Supplementary note: successive substitutions in a nanobody directed at a bacterial diguanylate cyclase

The target is a diguanylate cyclase from Candidatus Thiodiazotropha endolucinida, an enzyme of the family that makes the bacterial signalling molecule cyclic di-GMP.

Target sequence: MIGITLITSLSQRLSASYKKMHQQSIIDALTGIPNRRHFIDRLLAEYRRASRNSTALTLMICDIDYFKLYNDSLGHLEGDECLVKVAKTIHSSLQRGGDLCARYGGEEFIIILPNTDLNGGEKVARRIKQDIAALAIPHPNSPVGEHLTLSIGVATEAHDYPSQYKLIKRADDALYRSKQLGRNRIEIDAHDHSVSASSEIVVLQDKINQPG

Starting nanobody sequence: QVQLVESGGGLVQTGGSLRLSCAASGRTSSIGAMGWFRQAPGKEREFVSSINSIDGSTFYANSVKGRFTISRDNAKNTVYLQMNSLKAEDTAVYYCAADRFPGLRLRSPDRADYWGQGTQVTVSS

In silico complex, binder last:
């Protein structure tokens, strides 16, 4: 009786300690949303699942426009509060339990949308942008407007799954394009290389179907 | 784990050239992008240039476009920064940086997972 009770108590304490350490390793301490490590692990799992099931996977990268200027103007305490508000708002804009928003670092957030095609991804990106705009967070020294805004890059994998790293790169290139085009906008990867690859796949399939 | 070692810094006159090197060792297969940041006295560390390991694409800060060229020697796991037409405002400690997640552009210090110890570049008139 006493020995069984001790073993049960130790097991409960070890389980609680493990859970706390695990949460600290996957959650961003400031914003309370998933951190960079959580994102990396989750993207690998979701990409493998999408590849196996031939399902669409959408990735978004969001960046707060002129956030360094925000901090320089209002101080780092206000900047931290801003990051918390933005993180919570992006998280609330995601409606499905399988979606993930993570803080990658600084003012950057990355979103994973499983089972989501390009049109669905664009819809979610617009909702995020609208929800951030509705916060009306003052950013008086911003070159792009009176309130805090986001730049967003979107990419989708739906037909060919060469690597999750290429998907990330396409989303990041789209984000960079958003910044080049004036910020405060959504840019979507056109996936033009996928159209070219589809043409090559048709030619390859003809060769495979021979030889008679 | 990855170690980054910079070399090639020094004193150069305005208009001159300098070539920085950054040799990577350790688990180099996990490196996504490599690049350069710089920190002038009293300023924050700023992006200079990066090169992506997946497709070799290169990126430059506006202040160095046309003057600096980043390149890579995959056999040596080494990245180079050729700095031409140097100006006084290029004076800084130059840091090599790398991230561990291929695909993301190394465009801010927050994206870097590994840092070198830095090499001083001084441009005098």
């Amino acid at each position: 009786m006493i020995g069984i009770t001790l073993i049960t108590s130790l097991s409960q304490r070890l389980s609680a300690s493990y859970k706390k350490m695990h949460q600290q390793s996957i959650i961003d301490a400031l914003t309370g949303i998933p951190n960079r490590r959580h994102f990396i692990d989750r993207l690998l799992a979701e990409y493998r699942r999408a590849s196996r099931n031939s399902t669409a996977l959408t990735l978004m990268i969001c960046d707060i426009d002129y956030f360094k200027l925000y901090n320089d103007s209002l101080g780092h305490l206000e900047g931290d509060e801003c990051l918390v508000k933005v993180a919570k708002t992006i998280h609330s804009s995601l409606q499905r339990g399988g979606d993930l928003c993570a803080r990658y670092g600084g003012e950057e957030f990355i979103i994973i949308l499983p089972n989501t095609d390009l049109n669905g991804g664009e819809k979610v990106a617009r909702r995020i942008k609208q929800d951030i705009a509705a916060l009306a967070i003052p950013h008086p020294n911003s070159p792009v407007g009176e309130h805090l805004t986001l730049s967003i890059g979107v990419a989708t994998e739906a037909h060919d799954y060469p690597s999750q790293y290429k998907l990330i790169k396409r989303a990041d290139d789209a984000l960079y394009r958003s910044k080049q085009l004036g910020r405060n906008r959504i840019e979507i990867d056109a996936h033009d290389h996928s159209v070219s690859a589809s043409s090559e796949i048709v030619v390859l399939q003809d060769k495979i179907n021979q030889p008679g | 784990q990855v170690q980054l070692v910079e070399s090639g810094g020094g004193l150069v006159q305005t208009g001159g050239s300098l070539r920085l090197s950054c040799a990577a060792s350790g688990r180099t297969s996990s490196i996504g992008a490599m690049g350069w940041f710089r920190q002038a006295p009293g300023k924050e560390r700023e992006f200079v240039s990066s090169i992506n390991s997946i497709d070799g694409s290169t990126f430059y800060a506006n202040s160095v476009k046309g003057r600096f060229t980043i390149s890579r020697d995959n056999a040596k796991n080494t990245v180079y920064l050729q700095m031409n037409s140097l100006k006084a405002e290029d004076t800084a400690v130059y840091y090599c940086a790398a991230d561990r997640f291929p695909g993301l552009r190394l465009r801010s210090p927050d994206r870097a997972d590994y840092w070198g110890q830095g090499t001083q570049v001084t441009v005098s008139s």

All structures and binding outcomes described here were computed by a structure prediction model; none was measured.

In round 1, I54L (CDR2) and L104Q (CDR3) were evaluated together for their effect on binding to the target, and the predicted call was strongly unfavorable. In the starting design, binder Ile54 lay against target Tyr165 and Lys166, while binder Leu104 packed against target Tyr104, Ile168 and Asp172. The model could not place the variant reliably, so its new contacts are unknown. Glutamine is polar where leucine was greasy, which may have hurt, but the pair does not separate the two effects. The starting design was kept.

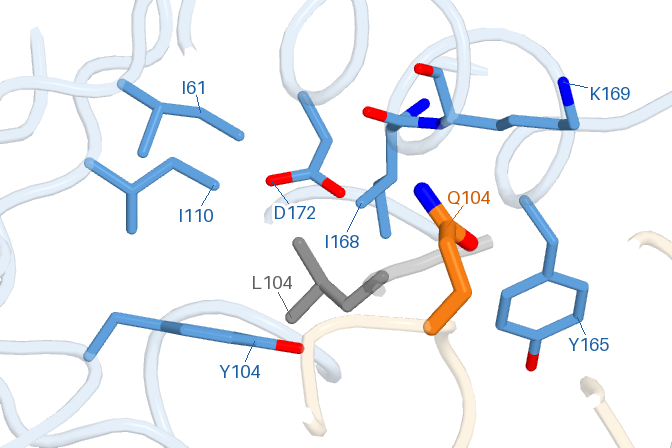
Close-up of L104Q, with the old side chain in gray, the new one in orange and target residues, including Tyr104, Ile168 and Asp172, in blue. Here and below, any dashes link polar atoms that lie close in one sampled model; the text follows the consensus of the predictions, so the two can differ.

Round 2 tested L104E alone, again on the starting design. Its predicted annotation was affinity-reducing, by a large margin. The same leucine contacts with target Tyr104, Ile168 and Asp172 were at stake, and again no dependable placement emerged. A likely reason is that glutamate brings a negative charge to a mostly hydrophobic contact that also borders the acidic Asp172. The substitution was dropped.

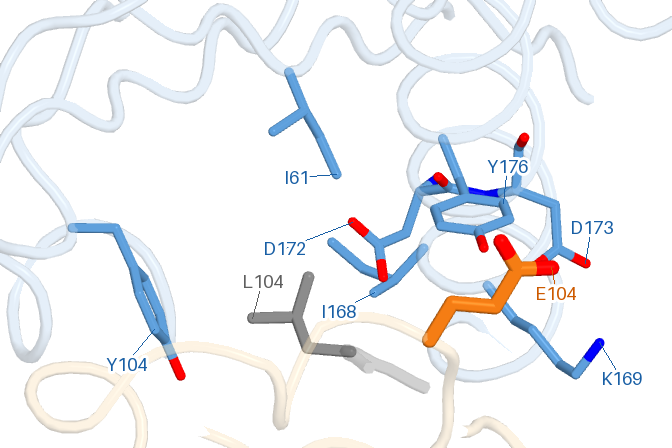
Close-up of L104E, laid onto the earlier design's pose, with target residues Tyr104, Ile168 and Asp172.

Round 3 combined I54M in CDR2 with D113W near the end of CDR3. For the binder carrying both, association with the target was predicted to be favored over the best design so far. Met54 kept the contacts with target Tyr165 and Lys166 and added Lys169. Asp113 had formed a salt bridge with target Arg36; Trp113 instead packed across target Arg36, Arg37 and Ile40. The gain came despite the loss of binder Arg107's salt bridges with target Asp63 and Glu108, and of Arg111's packing on Glu108. The broader contact surface of both new side chains may explain it, though their shares cannot be separated. Both were carried forward.

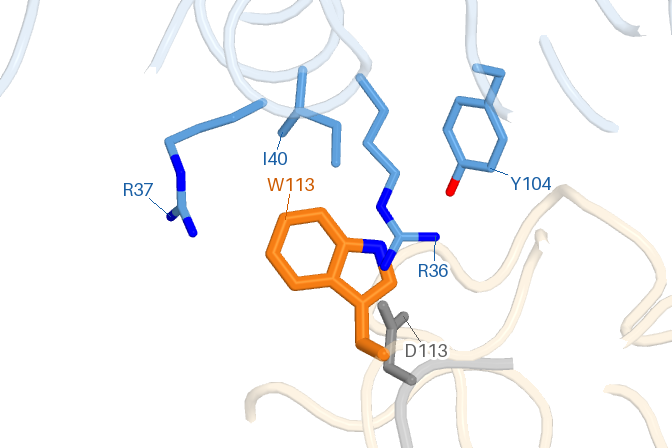
Close-up of D113W, with target residues Arg36, Arg37, Ile40 and Tyr104.

In round 4, three CDR3 substitutions, D99Y, R100W and P102M, were evaluated together for their effect on binding, and the predicted call was strongly unfavorable. Asp99 had hydrogen-bonded to target Tyr104, Arg100 had sat near the like-charged target Arg37, and Pro102 had packed on target Tyr165. The variant's pose was too uncertain to read. Loss of the Asp99 hydrogen bond is one possible cause, but nothing here isolates it. The best design so far was unchanged.

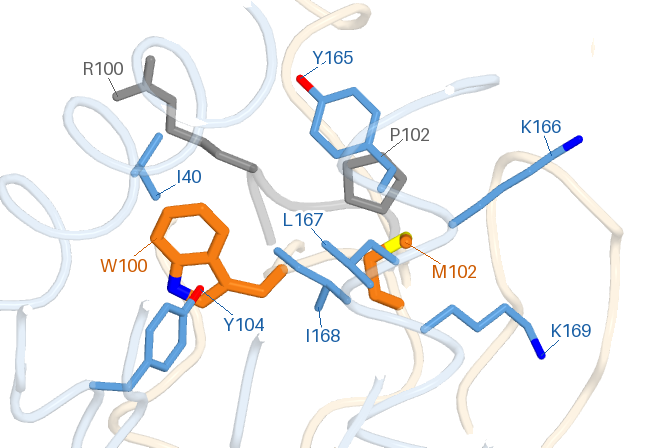
Close-up of R100W and P102M, laid onto the earlier design's pose, with target residues Ile40, Tyr104, Tyr165 and Ile168.

Round 5 brought R100S, G103Y and L104F, all in CDR3. The predicted annotation for the trio was affinity-reducing, and heavily so. Before the change, Gly103 only grazed target Tyr165, Ile168, Lys169 and Asp172, while Leu104 packed on target Tyr104, Ile168 and Asp172. No trustworthy pose was obtained. Tyrosine puts a large ring where glycine had no side chain, so crowding is plausible, but the three substitutions remain entangled. None was kept.

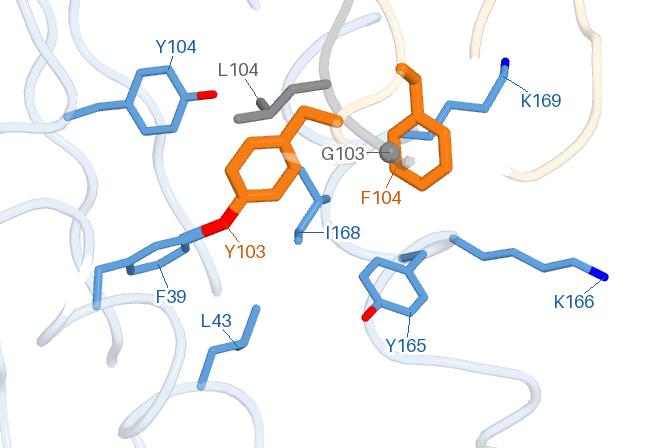
Close-up of L104F and G103Y, with target residues Phe39, Tyr104, Tyr165, Ile168 and Lys169.

Round 6 paired F59H in CDR2 with L104I in CDR3. For the binder carrying them, association with the target was predicted to be strongly disfavored relative to the best design so far. Phe59 had rested on target Gly212, and Leu104 on target Tyr104, Ile168 and Asp172; where the replacements would sit could not be determined. Isoleucine is as hydrophobic as leucine but differently shaped, so fit may matter at position 104. The pair cannot confirm that, and both substitutions were discarded.

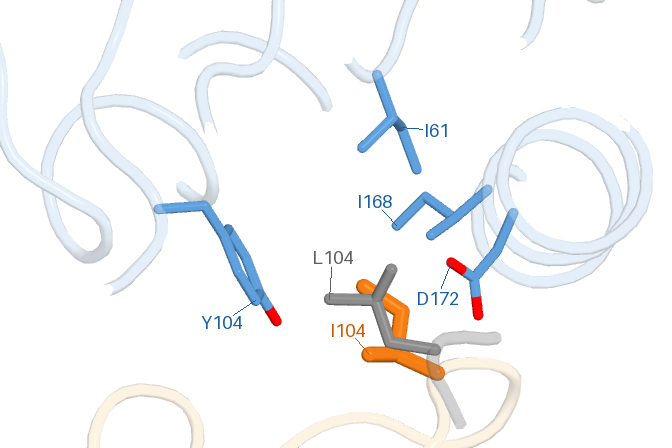
Close-up of L104I, with target residues Ile61, Tyr104, Ile168 and Asp172.

In round 7, F59E was evaluated alone for its effect on binding, and the predicted call was favorable. Phe59's packing on target Gly212 disappeared, and Glu59 made no lasting contact of its own. Elsewhere, binder Arg111 regained packing on target Glu108. These contacts do not fully explain the improvement; they suggest only that the phenylalanine's contact was dispensable. F59E joined the best design so far.

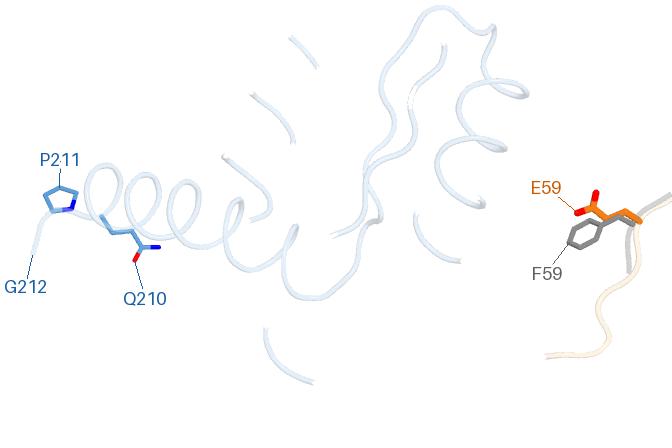
Close-up of F59E, with target residues Gln210, Pro211 and Gly212.

Round 8 tested G103Y by itself. The predicted annotation was affinity-reducing, by a large margin. Tyr103 did pack on target Tyr165 and Ile168, more contact than Gly103 had made, yet binder Trp113 lost its hydrogen bond to target Tyr104. The likeliest reading is that the bulky ring disturbs the surrounding CDR3 more than its own packing repays. Glycine was retained.

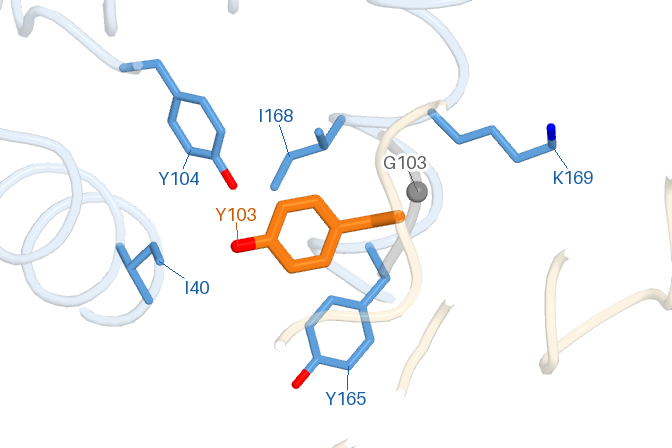
Close-up of G103Y, with target residues Ile40, Tyr104, Tyr165, Ile168 and Lys169.

Round 9 changed CDR3 at three points: P102K, R105I and D110T. For this variant, association was predicted to be strongly disfavored relative to the best design so far, and the binder shifted on the target. Lys102 merely brushed target Tyr165, where Pro102 had packed. Arg105 had a backbone hydrogen bond to target Asp172, a salt bridge with Asp173 and packing on Asp173 and Tyr176; Ile105 only packed on Lys169 and Asp172. Thr110 kept contact with target Gly106 but lost Gly105 and the backbone hydrogen bond to Arg36. A new salt bridge from binder Glu59 to target Lys169 did not compensate. Isoleucine cannot replace arginine's charge, which may have contributed. The design reverted.

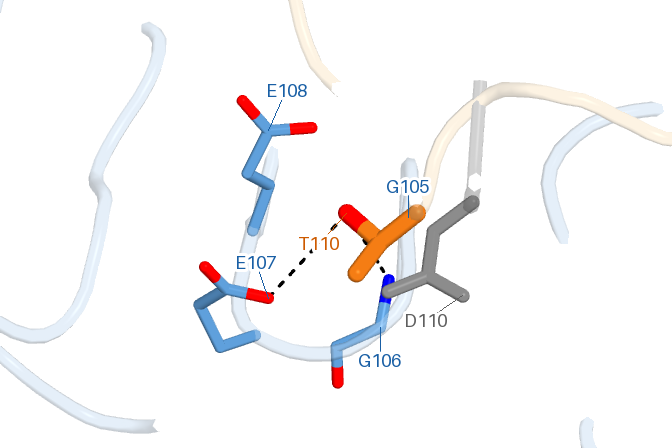
Close-up of D110T, with target residues Gly105, Gly106, Glu107 and Glu108.

In round 10, F101I, R105V and W113D, all in CDR3, were evaluated together for their effect on binding, and the predicted call was unfavorable. Ile101 held on to target Ile40, Tyr165 and Ile168, exchanging Leu43 for Tyr104. Val105 kept the backbone hydrogen bond to target Asp172 but lost the contacts with Asp173 and Tyr176. Asp113 restored the salt bridge with target Arg36 at the cost of tryptophan's packing on Arg36, Arg37 and Ile40 and its hydrogen bond to Tyr104. The smaller side chains at 105 and 113 gave up contact area, a reasonable but unisolated explanation. None was adopted.

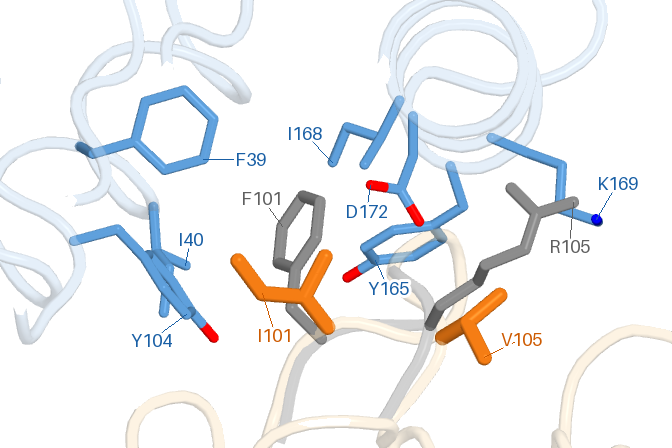
Close-up of F101I and R105V, with target residues Ile40, Tyr104, Tyr165, Ile168 and Asp172.

Round 11 joined F101E to R105W, both in CDR3. The predicted annotation was affinity-reducing, again heavily, and the pose moved. Phe101 had packed on target Ile40, Leu43, Tyr165 and Ile168; Glu101 turned to target Arg37 for a salt bridge and packed on Arg36. Trp105 packed on target Ile168 and Lys169, without arginine's links to Asp172 and Asp173. Binder Asp110 also lost its backbone hydrogen bond to target Arg36. Trading a hydrophobic ring for a charge at 101 probably cost packing, though R105W came with it. Both were rejected.

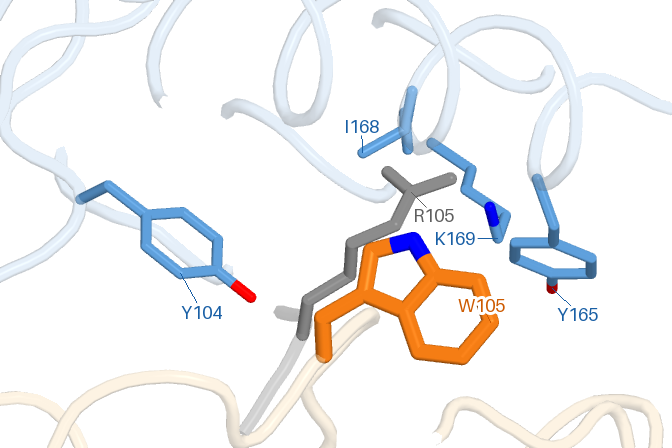
Close-up of R105W, with the old binder laid onto the new pose and target residues Tyr104, Tyr165, Ile168 and Lys169.

Round 12 introduced R111Q and W113D in CDR3. For the binder carrying both, association with the target was predicted to be strongly disfavored relative to the best design so far. Arg111 had formed salt bridges with target Glu108 and Asp172; Gln111 kept packing on target Tyr104 but offered only a hydrogen bond to Glu108. Asp113 again exchanged tryptophan's packing for a salt bridge with target Arg36. Neutral glutamine cannot match arginine's attraction to two acids, a likely factor, but the pair leaves the blame shared. Neither was kept.

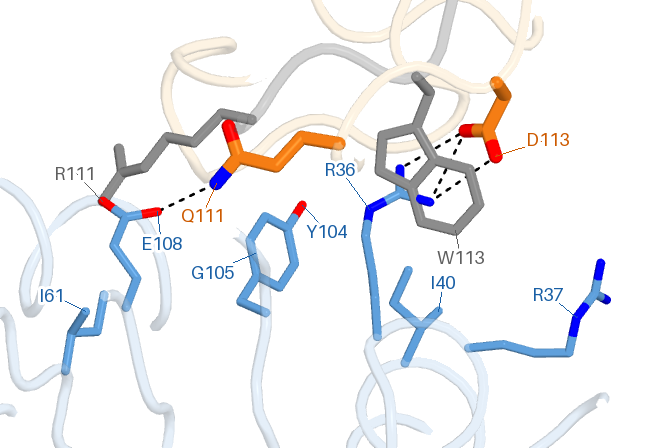
Close-up of R111Q and W113D, with target residues Arg36, Arg37, Ile40, Tyr104 and Glu108.

In round 13, F101I, R105F and D110T were evaluated together for their effect on binding, and the predicted call was neutral. Ile101 packed on target Phe39, Ile40, Tyr104 and Ile168. Phe105 lost arginine's polar contacts and only skimmed target Lys169 and Asp172. Thr110 preserved the backbone hydrogen bond to target Arg36 and the packing on Gly105 and Gly106, while removing a negative charge near target Glu107. That relief may have offset losses at 105, though this is uncertain. The best design so far stood.

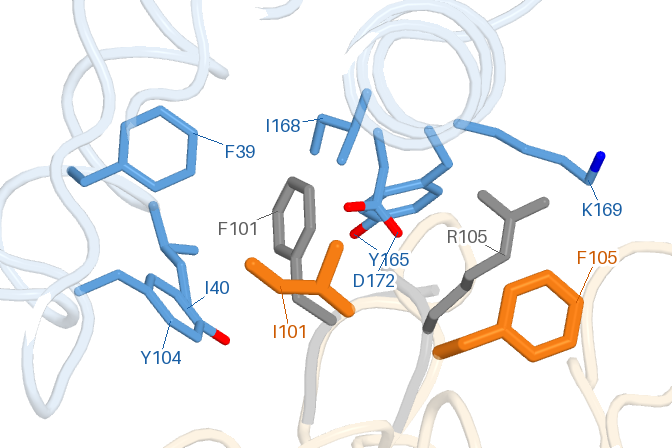
Close-up of F101I and R105F, with target residues Phe39, Ile40, Tyr104, Ile168 and Asp172.

Round 14 examined L104Q alone. Its predicted annotation was affinity-reducing, by a large margin. Leu104 had packed on target Tyr104, Ile168 and Asp172, and the glutamine variant could not be positioned with any certainty. With no other change present, the loss belongs to this substitution, probably because a polar side chain suits this hydrophobic contact poorly. Leucine stayed.

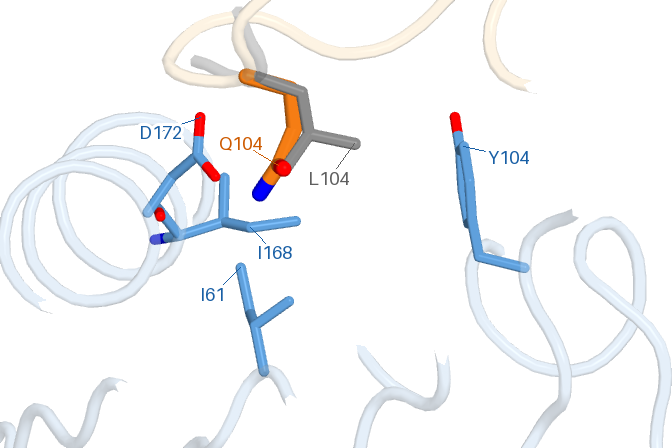
Close-up of L104Q, laid onto the earlier design's pose, with target residues Ile61, Tyr104, Ile168 and Asp172.

Round 15 combined I31L in CDR1 with L104F and D110Q in CDR3. For this binder, association was predicted to be favored over the best design so far. Residue 31 had no lasting target contact before or after. Phe104 packed on target Phe39, Ile61, Tyr104, Ile110 and Ile168, a wider hydrophobic set than leucine reached. Gln110 kept the backbone hydrogen bond to target Arg36 and packing on Gly105, without aspartate's charge near Glu107. The larger aromatic ring is a plausible source of the gain, but the trio was not separated. All three were carried forward.

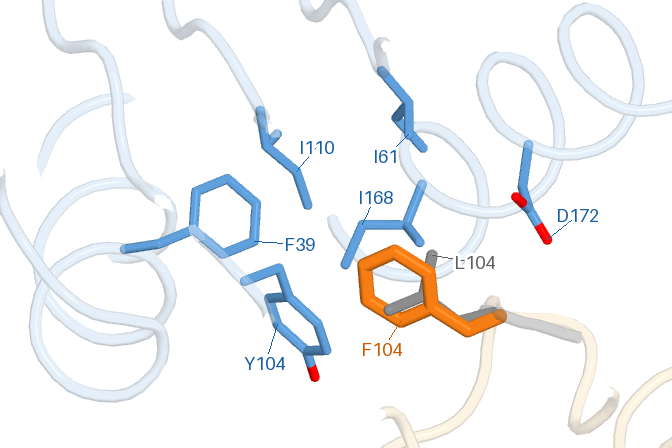
Close-up of L104F, with target residues Phe39, Ile61, Tyr104, Ile110 and Ile168.

In round 16, N52F in CDR2 was evaluated for its effect on binding, and the predicted call was neutral. Asn52 had scarcely met target Lys169; Phe52 packed on it. Meanwhile, binder Phe104 lost its contact with target Ile61, and Arg105 its packing on Tyr176. The local gain may simply have been cancelled by these losses. Asparagine was retained.

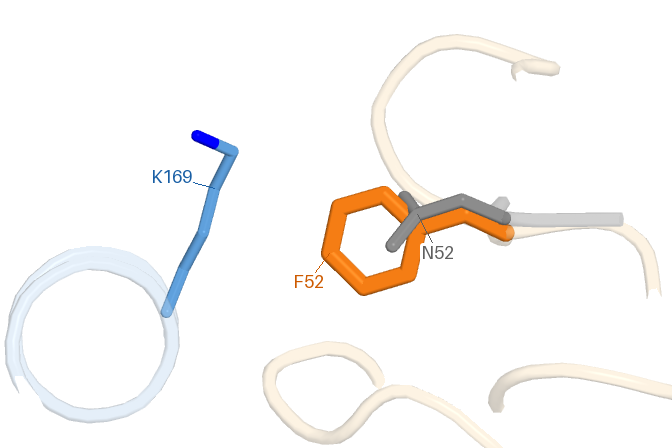
Close-up of N52F, with target residue Lys169.

Round 17 tested M54S in CDR2 with Q110N and R111F in CDR3. The predicted annotation was affinity-reducing, by a large margin. At risk were Met54's packing on target Tyr165, Lys166 and Lys169, Gln110's backbone hydrogen bond to Arg36, and Arg111's salt bridges with Glu108 and Asp172. The variant's own contacts could not be resolved. Phenylalanine cannot form those salt bridges, one probable weakness among three changes. All were set aside.

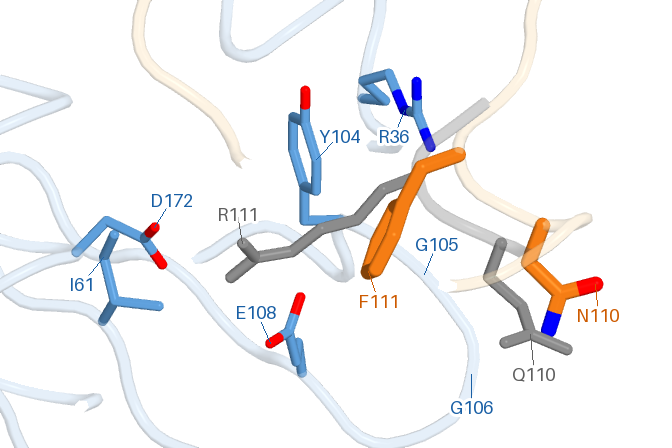
Close-up of R111F and Q110N, with target residues Arg36, Gly105, Glu108 and Asp172.

Round 18 tried P102F, F104Y and R105W in CDR3. For the binder carrying them, association with the target was predicted to be strongly disfavored relative to the best design so far. Pro102 had packed on target Tyr165, Phe104 on the hydrophobic group around Ile61 and Ile110, and Arg105 had paired with Asp173. No usable pose resulted. Tyrosine's added hydroxyl may be unwelcome among those hydrophobic residues, but the cause remains unresolved. The substitutions were not kept.

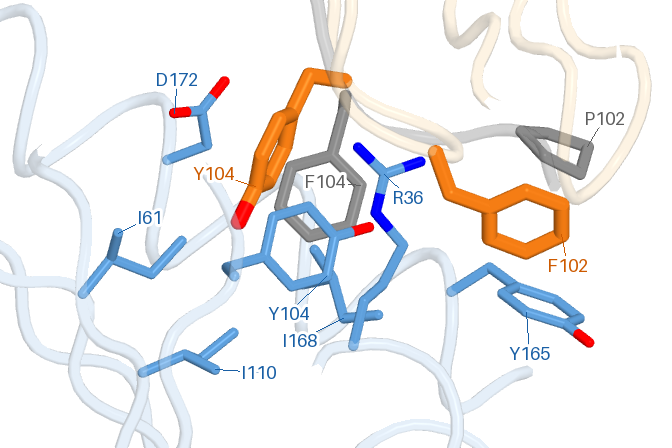
Close-up of F104Y and P102F, with target residues Ile61, Tyr104, Ile110, Tyr165 and Ile168.

The overall best was the design from round 15, carrying I31L, I54M, F59E, L104F, D110Q and D113W. Its binding was predicted to be far better than that of the starting nanobody.

Final nanobody sequence: QVQLVESGGGLVQTGGSLRLSCAASGRTSSLGAMGWFRQAPGKEREFVSSINSMDGSTEYANSVKGRFTISRDNAKNTVYLQMNSLKAEDTAVYYCAADRFPGFRLRSPQRAWYWGQGTQVTVSS

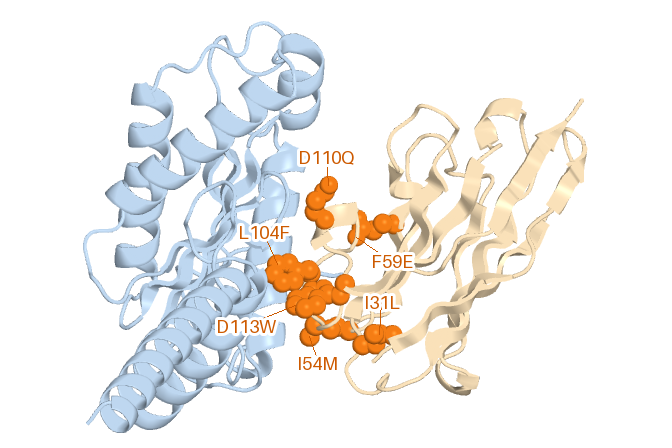
The whole final complex, with the target in pale blue, the binder in pale orange and the side chains that differ from the start as orange spheres.

The predictions favor a binder whose CDR3 carries most of the interface. Position 104 calls for a hydrophobic side chain facing target Phe39, Ile61, Tyr104, Ile110 and Ile168: leucine served, phenylalanine arrived with a gain, and glutamine and glutamate each failed alone. Position 103 should remain glycine, since tyrosine alone was strongly disfavored. At 113, tryptophan packing near target Arg36 looks preferable to aspartate, although every test there included other changes. Arginine at 111, facing target Glu108 and Asp172, also seems worth keeping; both replacements failed, but in company.

Other positions carry more doubt. At 101, a hydrophobic residue appears suitable, with isoleucine tolerated in one combination, while glutamate appeared only in a failure. Arginine at 105 reaches target Asp172 and Asp173, yet phenylalanine was tolerated in one trio, so its charge is not clearly essential. Proline at 102 was replaced only in failing groups. At 110, the backbone hydrogen bond to target Arg36 survived with aspartate, threonine or glutamine, and an uncharged side chain avoids repulsion from Glu107. In CDR2, methionine at 54 suits target Tyr165, Lys166 and Lys169, glutamate at 59 was favored on its own, and extra aromatic bulk at 52 brought nothing. Above all, the predictions advise against polar or charged groups at 104 and bulk at 103.